The target is the small ribosomal subunit protein uS8 from Hyphomicrobiales, part of a family that binds RNA in the ribosome. The stretch used here may be one domain of it.

Target sequence: MTDPLGDMLTRIRNALARRKSFVLAPYSVIRSKVLDVMQEEGYINGYVRVECGKGKYELKIELKYYKASPVIRNLKRISKSGRRIYVAVKDIPQVFNGLGITIISTSKGVMADHQARKCNVGGEVLCSIF

The site on uS8 combines strand residues such as N74, K76, I85, Y86, V125 and F130 with loop residues such as I78, P93, V95, F96 and L99, and D91 sits on a helix at its edge. Much of this surface is greasy, but K76 offers a positive charge and D91 a negative one.

The binder is a nanobody, a single antibody domain that grips mainly through three loops, CDR1, CDR2 and CDR3. Residues are numbered sequentially along each chain.

Starting binder: QVQLQESGGGLVQAGGSLRLSCAASGSFIEILYSGWYRQAPGKEREFVAGIADDDTTAYADSVKGRFTISRDNDTVYLQMNSLKPEDTAVYYCAANIIIYGRRSSIKHYWGQGTQVTVSS

Predicted structure:
């Protein structure tokens, strides 16, 4: 698997298209940090780490809907393992005037765009959510 | 090096239509998000409409049903129908653009603005 984060985001996107209540993805620290931001921003109901065998873990991601429509309308991988995409503070995107977010890996942690601006840090743009 | 070029503004009577265009120029670019903002005299700039590279759109409540945003490669359009005097403003194109290179990055750009005037 050459892009573990991209794989998780694809699993979420496919599960939302099929109106599933949850989706499984392999565990990793970066995946869980991205899910923390998604939960804090209200895009998912939550997630749990579950053991699925000999010291192996999965993430069970509880998908969120409002009036039968997915809360996540758009989910895009920005940086990829083969091509990283960066942003300085002044250029941090404001997705649809704040109706969505970007998730940024910074020296101060993985956070939403508005938090990165508040902390005055740029970084690697992981994904965007609308 | 990257520039946004707006066109299509002008004077129109209430109930009329205008189509704004915004073309991005530059090599090795990919438009991630783009949209239109406007600023009327004595008011703060406000969001009008936005579009992502998968054609996901968003509109301000004041223009829903009257304005349609669309895109074609490096050009973003705003079709403005049923125009009202309250739509009078300078309209600005804005975009977040990925610039590919040795160290790829996202940059934010503004156009210079185009005047739209709606007479009653």
């Amino acid at each position: 698997m050459t892009d573990p984060l991209g794989d998780m985001l694809t699993r979420i996107r496919n599960a939302l298209a099929r109106r599933k209540s949850f989706v499984l993805a392999p565990y990793s620290v970066i995946r869980s940090k991205v899910l923390d931001v998604m939960q804090e921003e209200g895009y998912i109901n939550g997630y749990v780490r579950v053991e699925c065998g000999k010291g192996k873990y999965e993430l069970k991601i509880e998908l969120k809907y409002y009036k039968a429509s997915p809360v996540i309308r758009n989910l895009k991988r920005i940086s990829k393992s083969g091509r990283r995409i960066y942003v300085a503070v002044k250029d941090i995107p404001q997705v649809f005037n704040g109706l969505g977010i970007t998730i940024i890996s910074t020296s101060k942690g993985v956070m939403a765009d508005h938090q990165a601006r508040k902390c005055n840090v740029g970084g690697e743009v992981l994904c965007s959510i609308f | 090096q990257v520039q946004l070029q707006e066109s299509g503004g002008g004077l129109v009577q209430a109930g009329g239509s205008l189509r704004l265009s915004c073309a991005a120029s530059g090599s090795f670019i990919e438009i991630l998000y783009s949209g239109w903002y406007r600023q009327a005299p004595g008011k703060e700039r406000e969001f009008v409409a936005g579009i992502a590279d998968d054609d996901t759109t968003a509109y301000a409540d004041s223009v829903k049903g009257r304005f349609t945003i669309s895109r074609d490669n490096d050009t973003v359009y705003l079709q403005m129908n049923s125009l009202k005097p309250e739509d009078t403003a300078v309209y600005y194109c804005a975009a977040n653009i990925i610039i590919y290179g040795r160290r790829s990055s996202i940059k934010h750009y503004w156009g210079q603005g185009t005047q739209v005037t709606v007479s009653s």

Structures and binding effects alike are computed, not measured, and any of them may be mistaken. Each mutant is built on the best design so far, and its substitutions are kept only if predicted binding improves.

Start with two substitutions made together: L32G in CDR1, which removes a side chain, and T56L in CDR2, which adds a greasier one. Where does that leave binding?

Prediction: predicted binding is weaker. The binder's L32 rests against the target's K76 and I78, while G32 has no steady contact. L56 keeps F130 and adds R73, but Y33 loses its hydrogen bond to S128. The missing greasy side chain at 32 is a likely cost, though the pair is not separated.

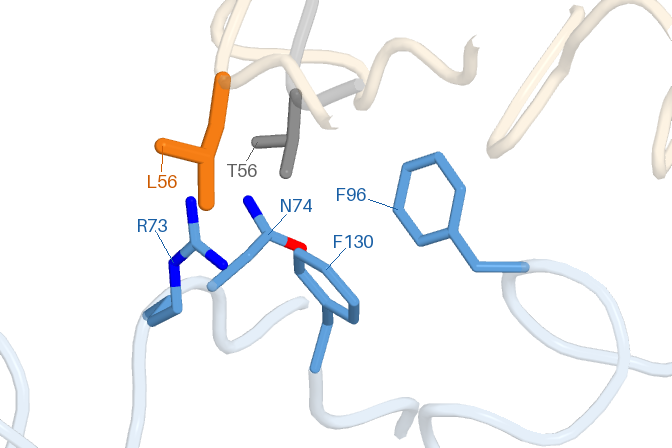
T56L near the target's R73, N74, F96 and F130, with the old side chain gray, the new one orange and the target blue. Each close-up shows one of several predicted models, with close polar atoms joined by dashes; some don't hold up in repeat predictions, and the text doesn't count them.

Now consider three neighbors in CDR3: S104N, I106M and K107R. Does changing them together matter?

Prediction: about unchanged is the verdict on predicted binding. N104 keeps the backbone pairing with the target's Y86 and adds a side-chain hydrogen bond to the backbone of R84. M106 gives up I85 for V87 but holds V125, and R107 stays beside D91. Each position keeps its broad character, polar, greasy or positive, which may be why so little shifts.

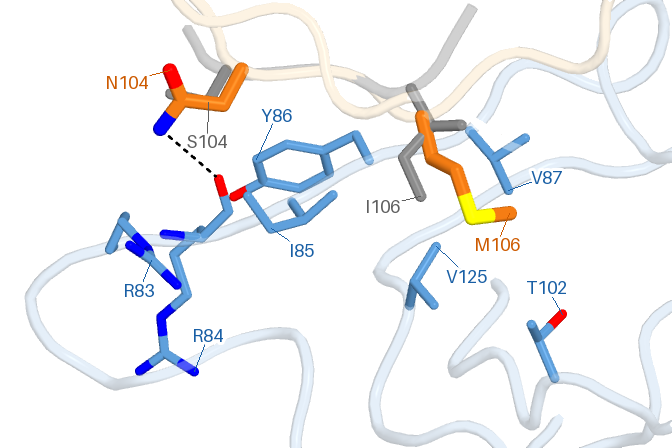
S104N and I106M beside the target's R84, I85, Y86, V87 and V125.

What if T56S in CDR2 is paired with K107R in CDR3?

Prediction: again, predicted binding is about the same, so the best design so far stands. S56 still touches the target's F130, and R107 still lies against D91. Both substitutions preserve the chemistry, one small and polar, the other positive, and that probably explains the tie.

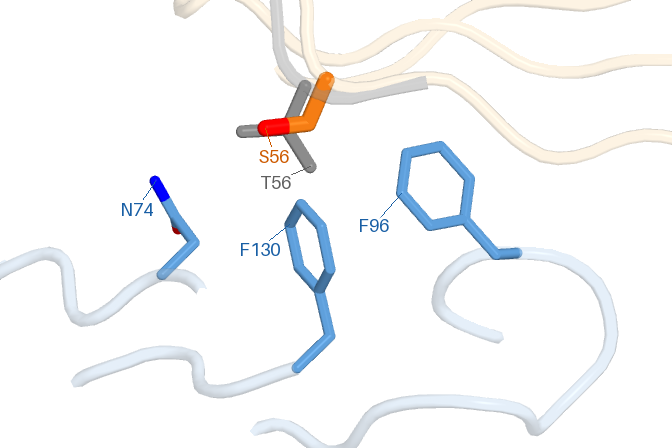
T56S near the target's N74, F96 and F130.

The next mutant carries L32R and Y33H in CDR1 plus R103M in CDR3. Can the site accept them?

Prediction: predicted binding is much weaker. R32 makes a hydrogen bond to the backbone of the target's R77 and keeps I78, but leaves K76. H33 touches V95 and F96 without the old bond to S128, and M103 has little left of R103's contact with Y86. A positive R32 near positive K76 may repel, but no single substitution can be blamed.

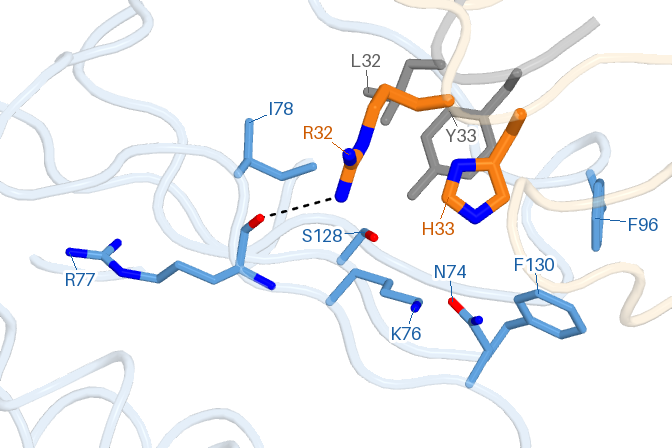
L32R and Y33H near the target's K76, R77, I78, F96 and S128.

Suppose Y33S in CDR1, D53S in CDR2 and I98L in CDR3 arrive together. Gain or loss?

Prediction: a loss, with predicted binding weaker. D53 forms a salt bridge with the target's K76; S53 manages only a hydrogen bond. S33 swaps V95 and S128 for F96, while L98 stays on I85. Losing the negative charge opposite K76 is a plausible cost, but the three are not tested apart.

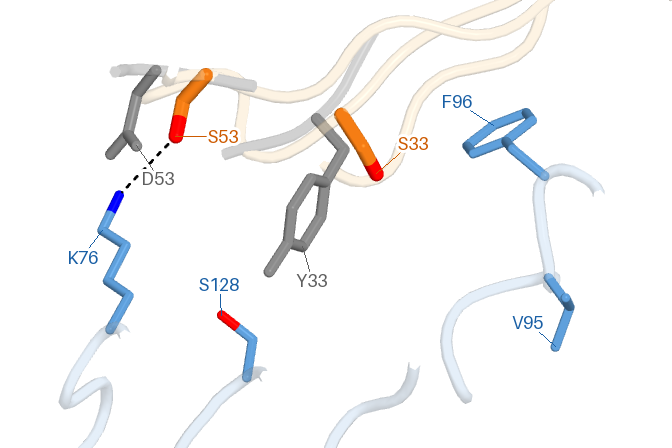
Y33S and D53S near the target's K76, V95, F96 and S128.

Try a large ring and two charge changes: L32W in CDR1, D53R in CDR2 and S104D in CDR3. How does this mutant fare?

Prediction: it fares badly, with predicted binding much weaker. W32 keeps the target's I78 but loses K76, and R53 has almost no contact with K76. D104 does gain a salt bridge with R83 and keeps its backbone bond to Y86. Placing R53 where D53 paired with K76 probably sets like charges against each other, though the other two substitutions may also contribute.

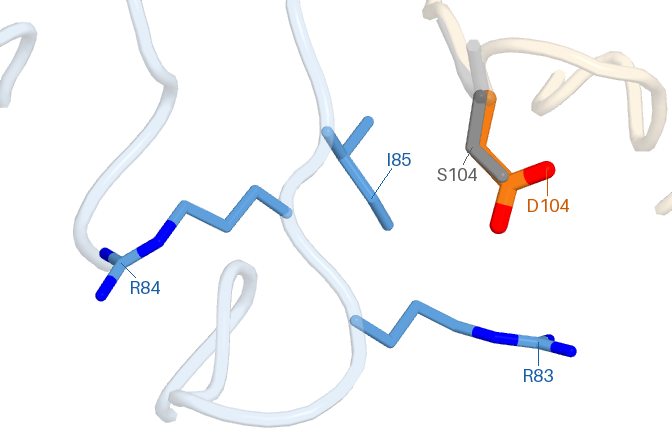
S104D near the target's R83, R84 and I85.

I106M, met earlier in company, now stands alone in CDR3. Does it make a difference?

Prediction: not noticeably; predicted binding is about the same. M106 keeps the target's V125 and the backbone bond to Y86, and trades I85 for V87 and P93. Both side chains are greasy and of similar size, so either seems to suit this patch.

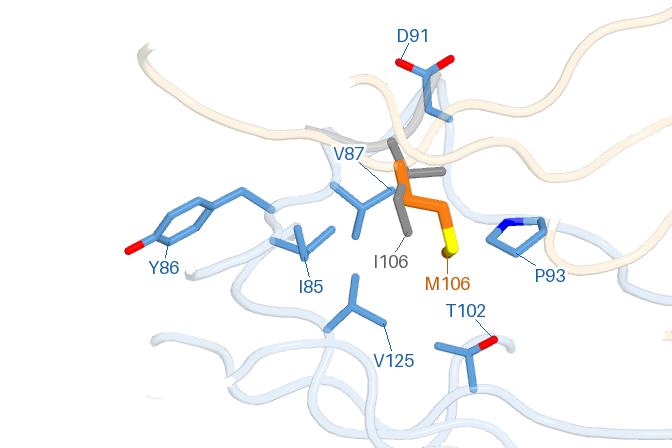
I106M near the target's I85, Y86, V87, P93 and V125.

Three larger side chains come next: A52K in CDR2, with N96Y and S104V in CDR3. Is bigger better?

Prediction: no, predicted binding is much weaker. The new side chains find partners: K52 meets the target's L99, Y96 adds D91 to P93, and V104 gains I85. Yet L32 loses K76 and I78, and Y33 loses its bond to S128. The added bulk may push CDR1 out of place, though which substitution does so is unclear.

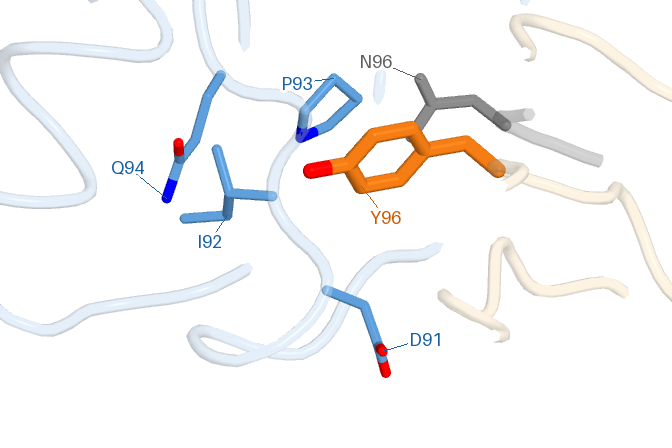
N96Y near the target's D91, I92, P93 and Q94.

And K107R by itself, one positive side chain for another in CDR3?

Prediction: predicted binding is about unchanged. R107 keeps its contact with the target's D91 and adds a salt bridge, while H108 loses its backbone hydrogen bond to D91. With the charge the same, a near tie is reasonable.

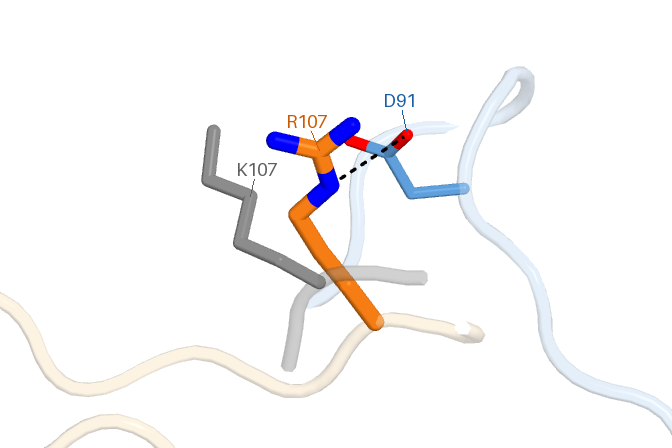
K107R beside the target's D91.

Next, Y33L in CDR1 joins S104N and K107R in CDR3. What happens to the balance?

Prediction: predicted binding is stronger, and all three substitutions carry forward. L33 gives up the hydrogen bond to the target's S128 but gathers V95, F96 and F130. N104 bonds to the backbone of R84, and R107 pairs with D91. K107R alone changes little, so greasy L33 among greasy neighbors is a likely source of the gain, although it is not isolated from S104N.

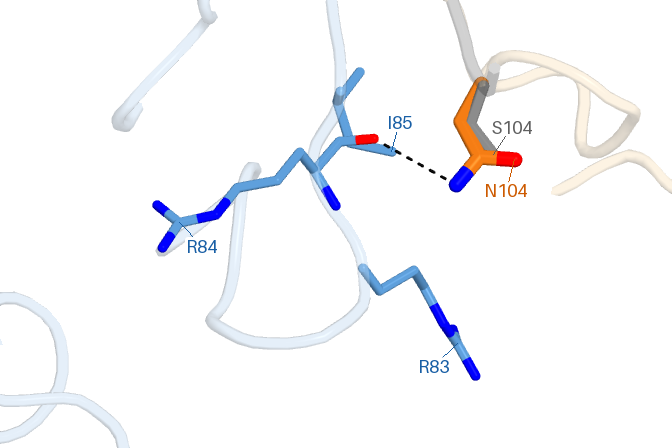
S104N near the target's R83, R84 and I85.

On this new background, T56I in CDR2 meets I98W and R103H in CDR3. Does the design hold?

Prediction: it does not; predicted binding is much weaker. Before, T56 touches the target's R73, N74 and F130, I98 touches I85, and R103 touches Y86. The model cannot settle on a placement for this mutant, so its new contacts explain nothing. W98 is far bulkier than isoleucine and may not fit, but that is only a guess.

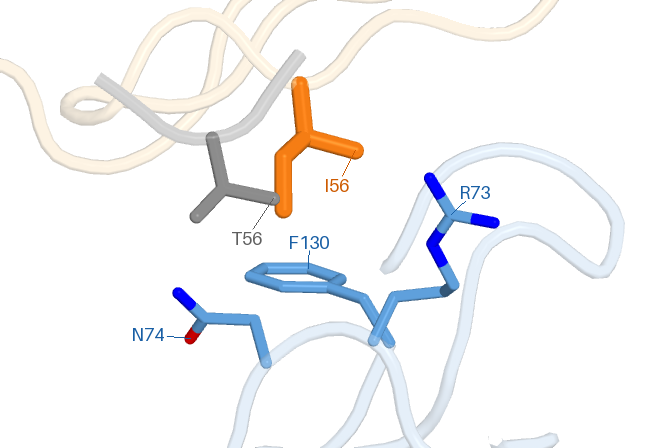
T56I near the target's R73, N74 and F130.

A single substitution now: A52Y in CDR2. Is a big aromatic ring welcome there?

Prediction: predicted binding turns out weaker. Y52 reaches the target's K76, V95 and F96 and bonds to S128, which looks generous. But L33 loses V95 and F130. The ring probably takes room that L33 was using.

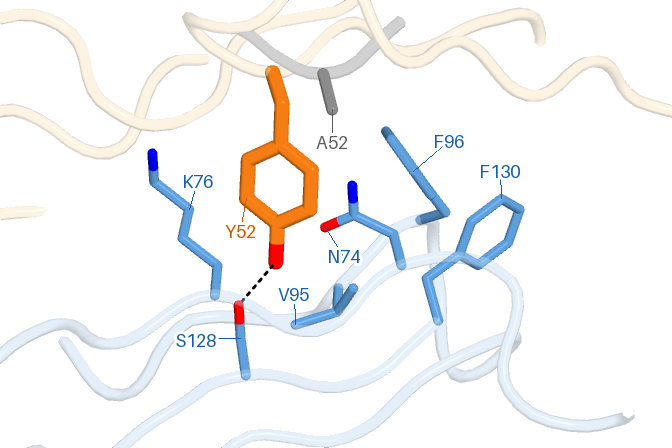
A52Y near the target's K76, V95, F96, S128 and F130.

How about L33K in CDR1, turning a greasy side chain into a charged one?

Prediction: weaker predicted binding, despite many new bonds. K33 makes hydrogen bonds to S128 and to the backbone of L99, I101 and I129 on the target, but loses V95 and F96. Putting a charge against a greasy surface likely costs more than those bonds repay.

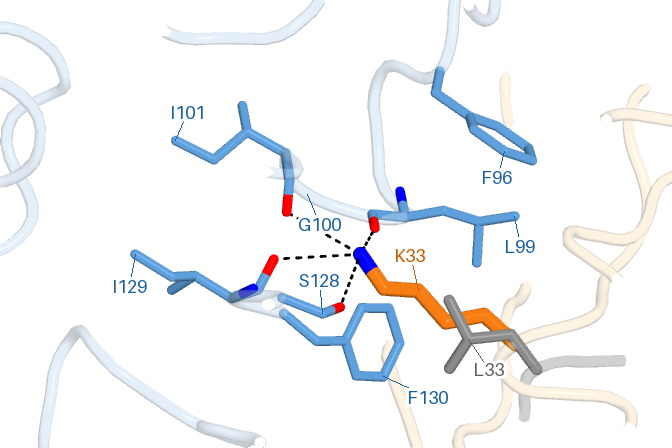
L33K near the target's F96, L99, I101, S128, I129 and F130.

D54I in CDR2 goes the other way, from charged to greasy. Does it help?

Prediction: it does not, and predicted binding is weaker. D54 holds the target's N74 by a hydrogen bond; I54 has no steady contact. D53 takes over N74 but gives up its salt bridge with K76. Isoleucine's side chain cannot hydrogen bond, which fits the loss.

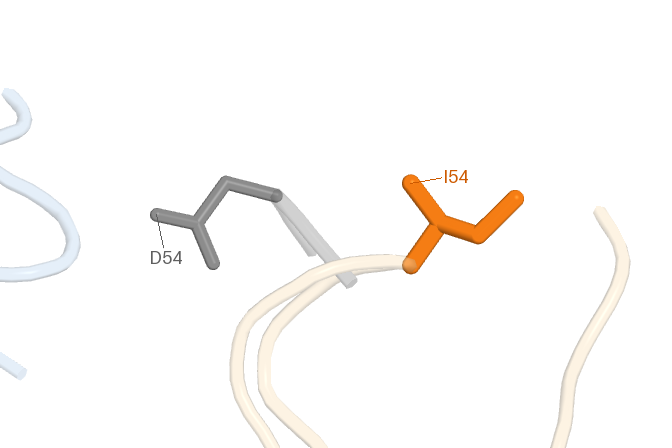
D54I, with the old binder laid onto the new pose and no target residue close enough to be drawn.

What follows from S34D in CDR1, I51W in CDR2 and R103V in CDR3?

Prediction: predicted binding is much weaker. S34 and I51 only graze the target's F96 beforehand, while R103 lies against Y86. The mutant's placement is too uncertain to read, so the contacts do not explain the drop.

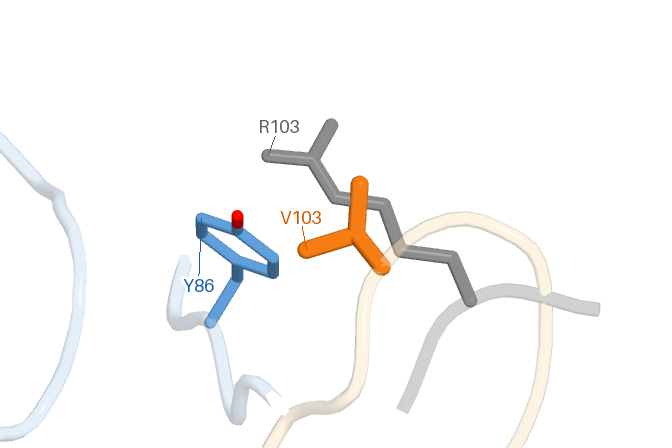
R103V near the target's Y86, with the variant laid onto the earlier design's pose.

Then comes A58L in CDR2, a small side chain made larger and greasier. Room for it?

Prediction: there seems to be, as predicted binding is stronger and L58 is kept. A58 touches only the target's F96; L58 reaches R73, L99 and F130. T57 loses a backbone hydrogen bond to R73, but the wider greasy contact probably outweighs it.

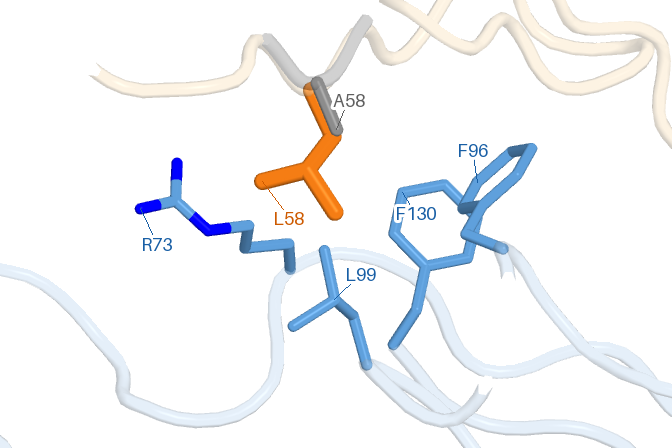
A58L near the target's R73, F96, L99 and F130.

Finally, L32V in CDR1 is paired with H108Q in CDR3. Do these modest substitutions add anything?

Prediction: they do; predicted binding is stronger, and both are kept. V32 holds the target's I78 and regains K76. Q108 keeps P93 and bonds to the backbone of Q94. A compact greasy side chain may simply sit better at 32, but the two are not separated.

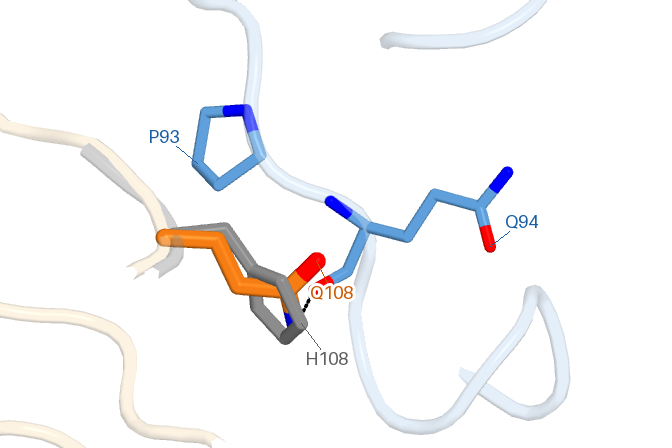
H108Q near the target's P93 and Q94.

This last mutant is the best overall, with predicted binding much stronger than the starting design's. It carries L32V, Y33L, A58L, S104N, K107R and H108Q.

Final binder: QVQLQESGGGLVQAGGSLRLSCAASGSFIEIVLSGWYRQAPGKEREFVAGIADDDTTLYADSVKGRFTISRDNDTVYLQMNSLKPEDTAVYYCAANIIIYGRRNSIRQYWGQGTQVTVSS

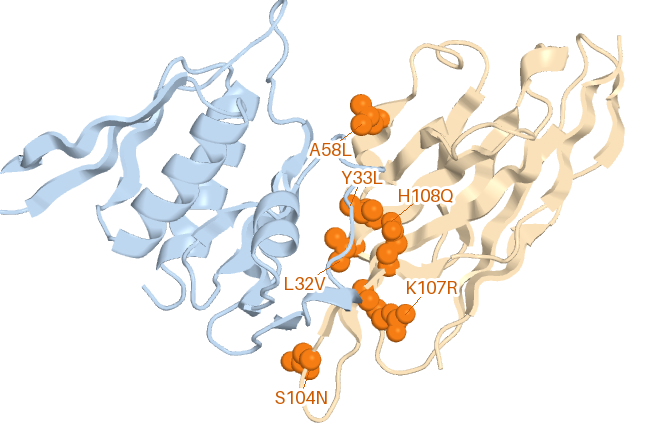
The whole final complex, target pale blue and binder pale orange, with the side chains that differ from the start as orange spheres.

What does this target want from a binder? In CDR1, the predictions favor greasy side chains of moderate size. Position 32 suits valine or leucine beside K76 and I78; glycine, arginine and tryptophan appear there only in weaker mutants, always in company. Position 33 favors leucine against V95 and F96, and lysine alone weakens it.

In CDR2, keep D53 negative for K76 and D54 able to hydrogen bond to N74. Keep position 52 small, since tyrosine alone weakens predicted binding. Serine is tolerated at 56 in place of threonine, and leucine at 58 is a clear gain over R73, L99 and F130.

In CDR3, asparagine at 104 suits the backbone of R84, whereas aspartate and valine come only in much weaker groups. Position 106 accepts isoleucine or methionine, and 107 wants a positive charge for D91, with lysine and arginine about equal. N96 and Q108 both bond to the backbone of Q94, and I98 covers I85. Be wary of replacing R103: methionine, histidine and valine all occur in much weaker mutants, though never alone.

Above all, avoid extra bulk where the fit is close, positive charge near K76, and charge buried among the greasy residues. More contacts do not guarantee stronger predicted binding.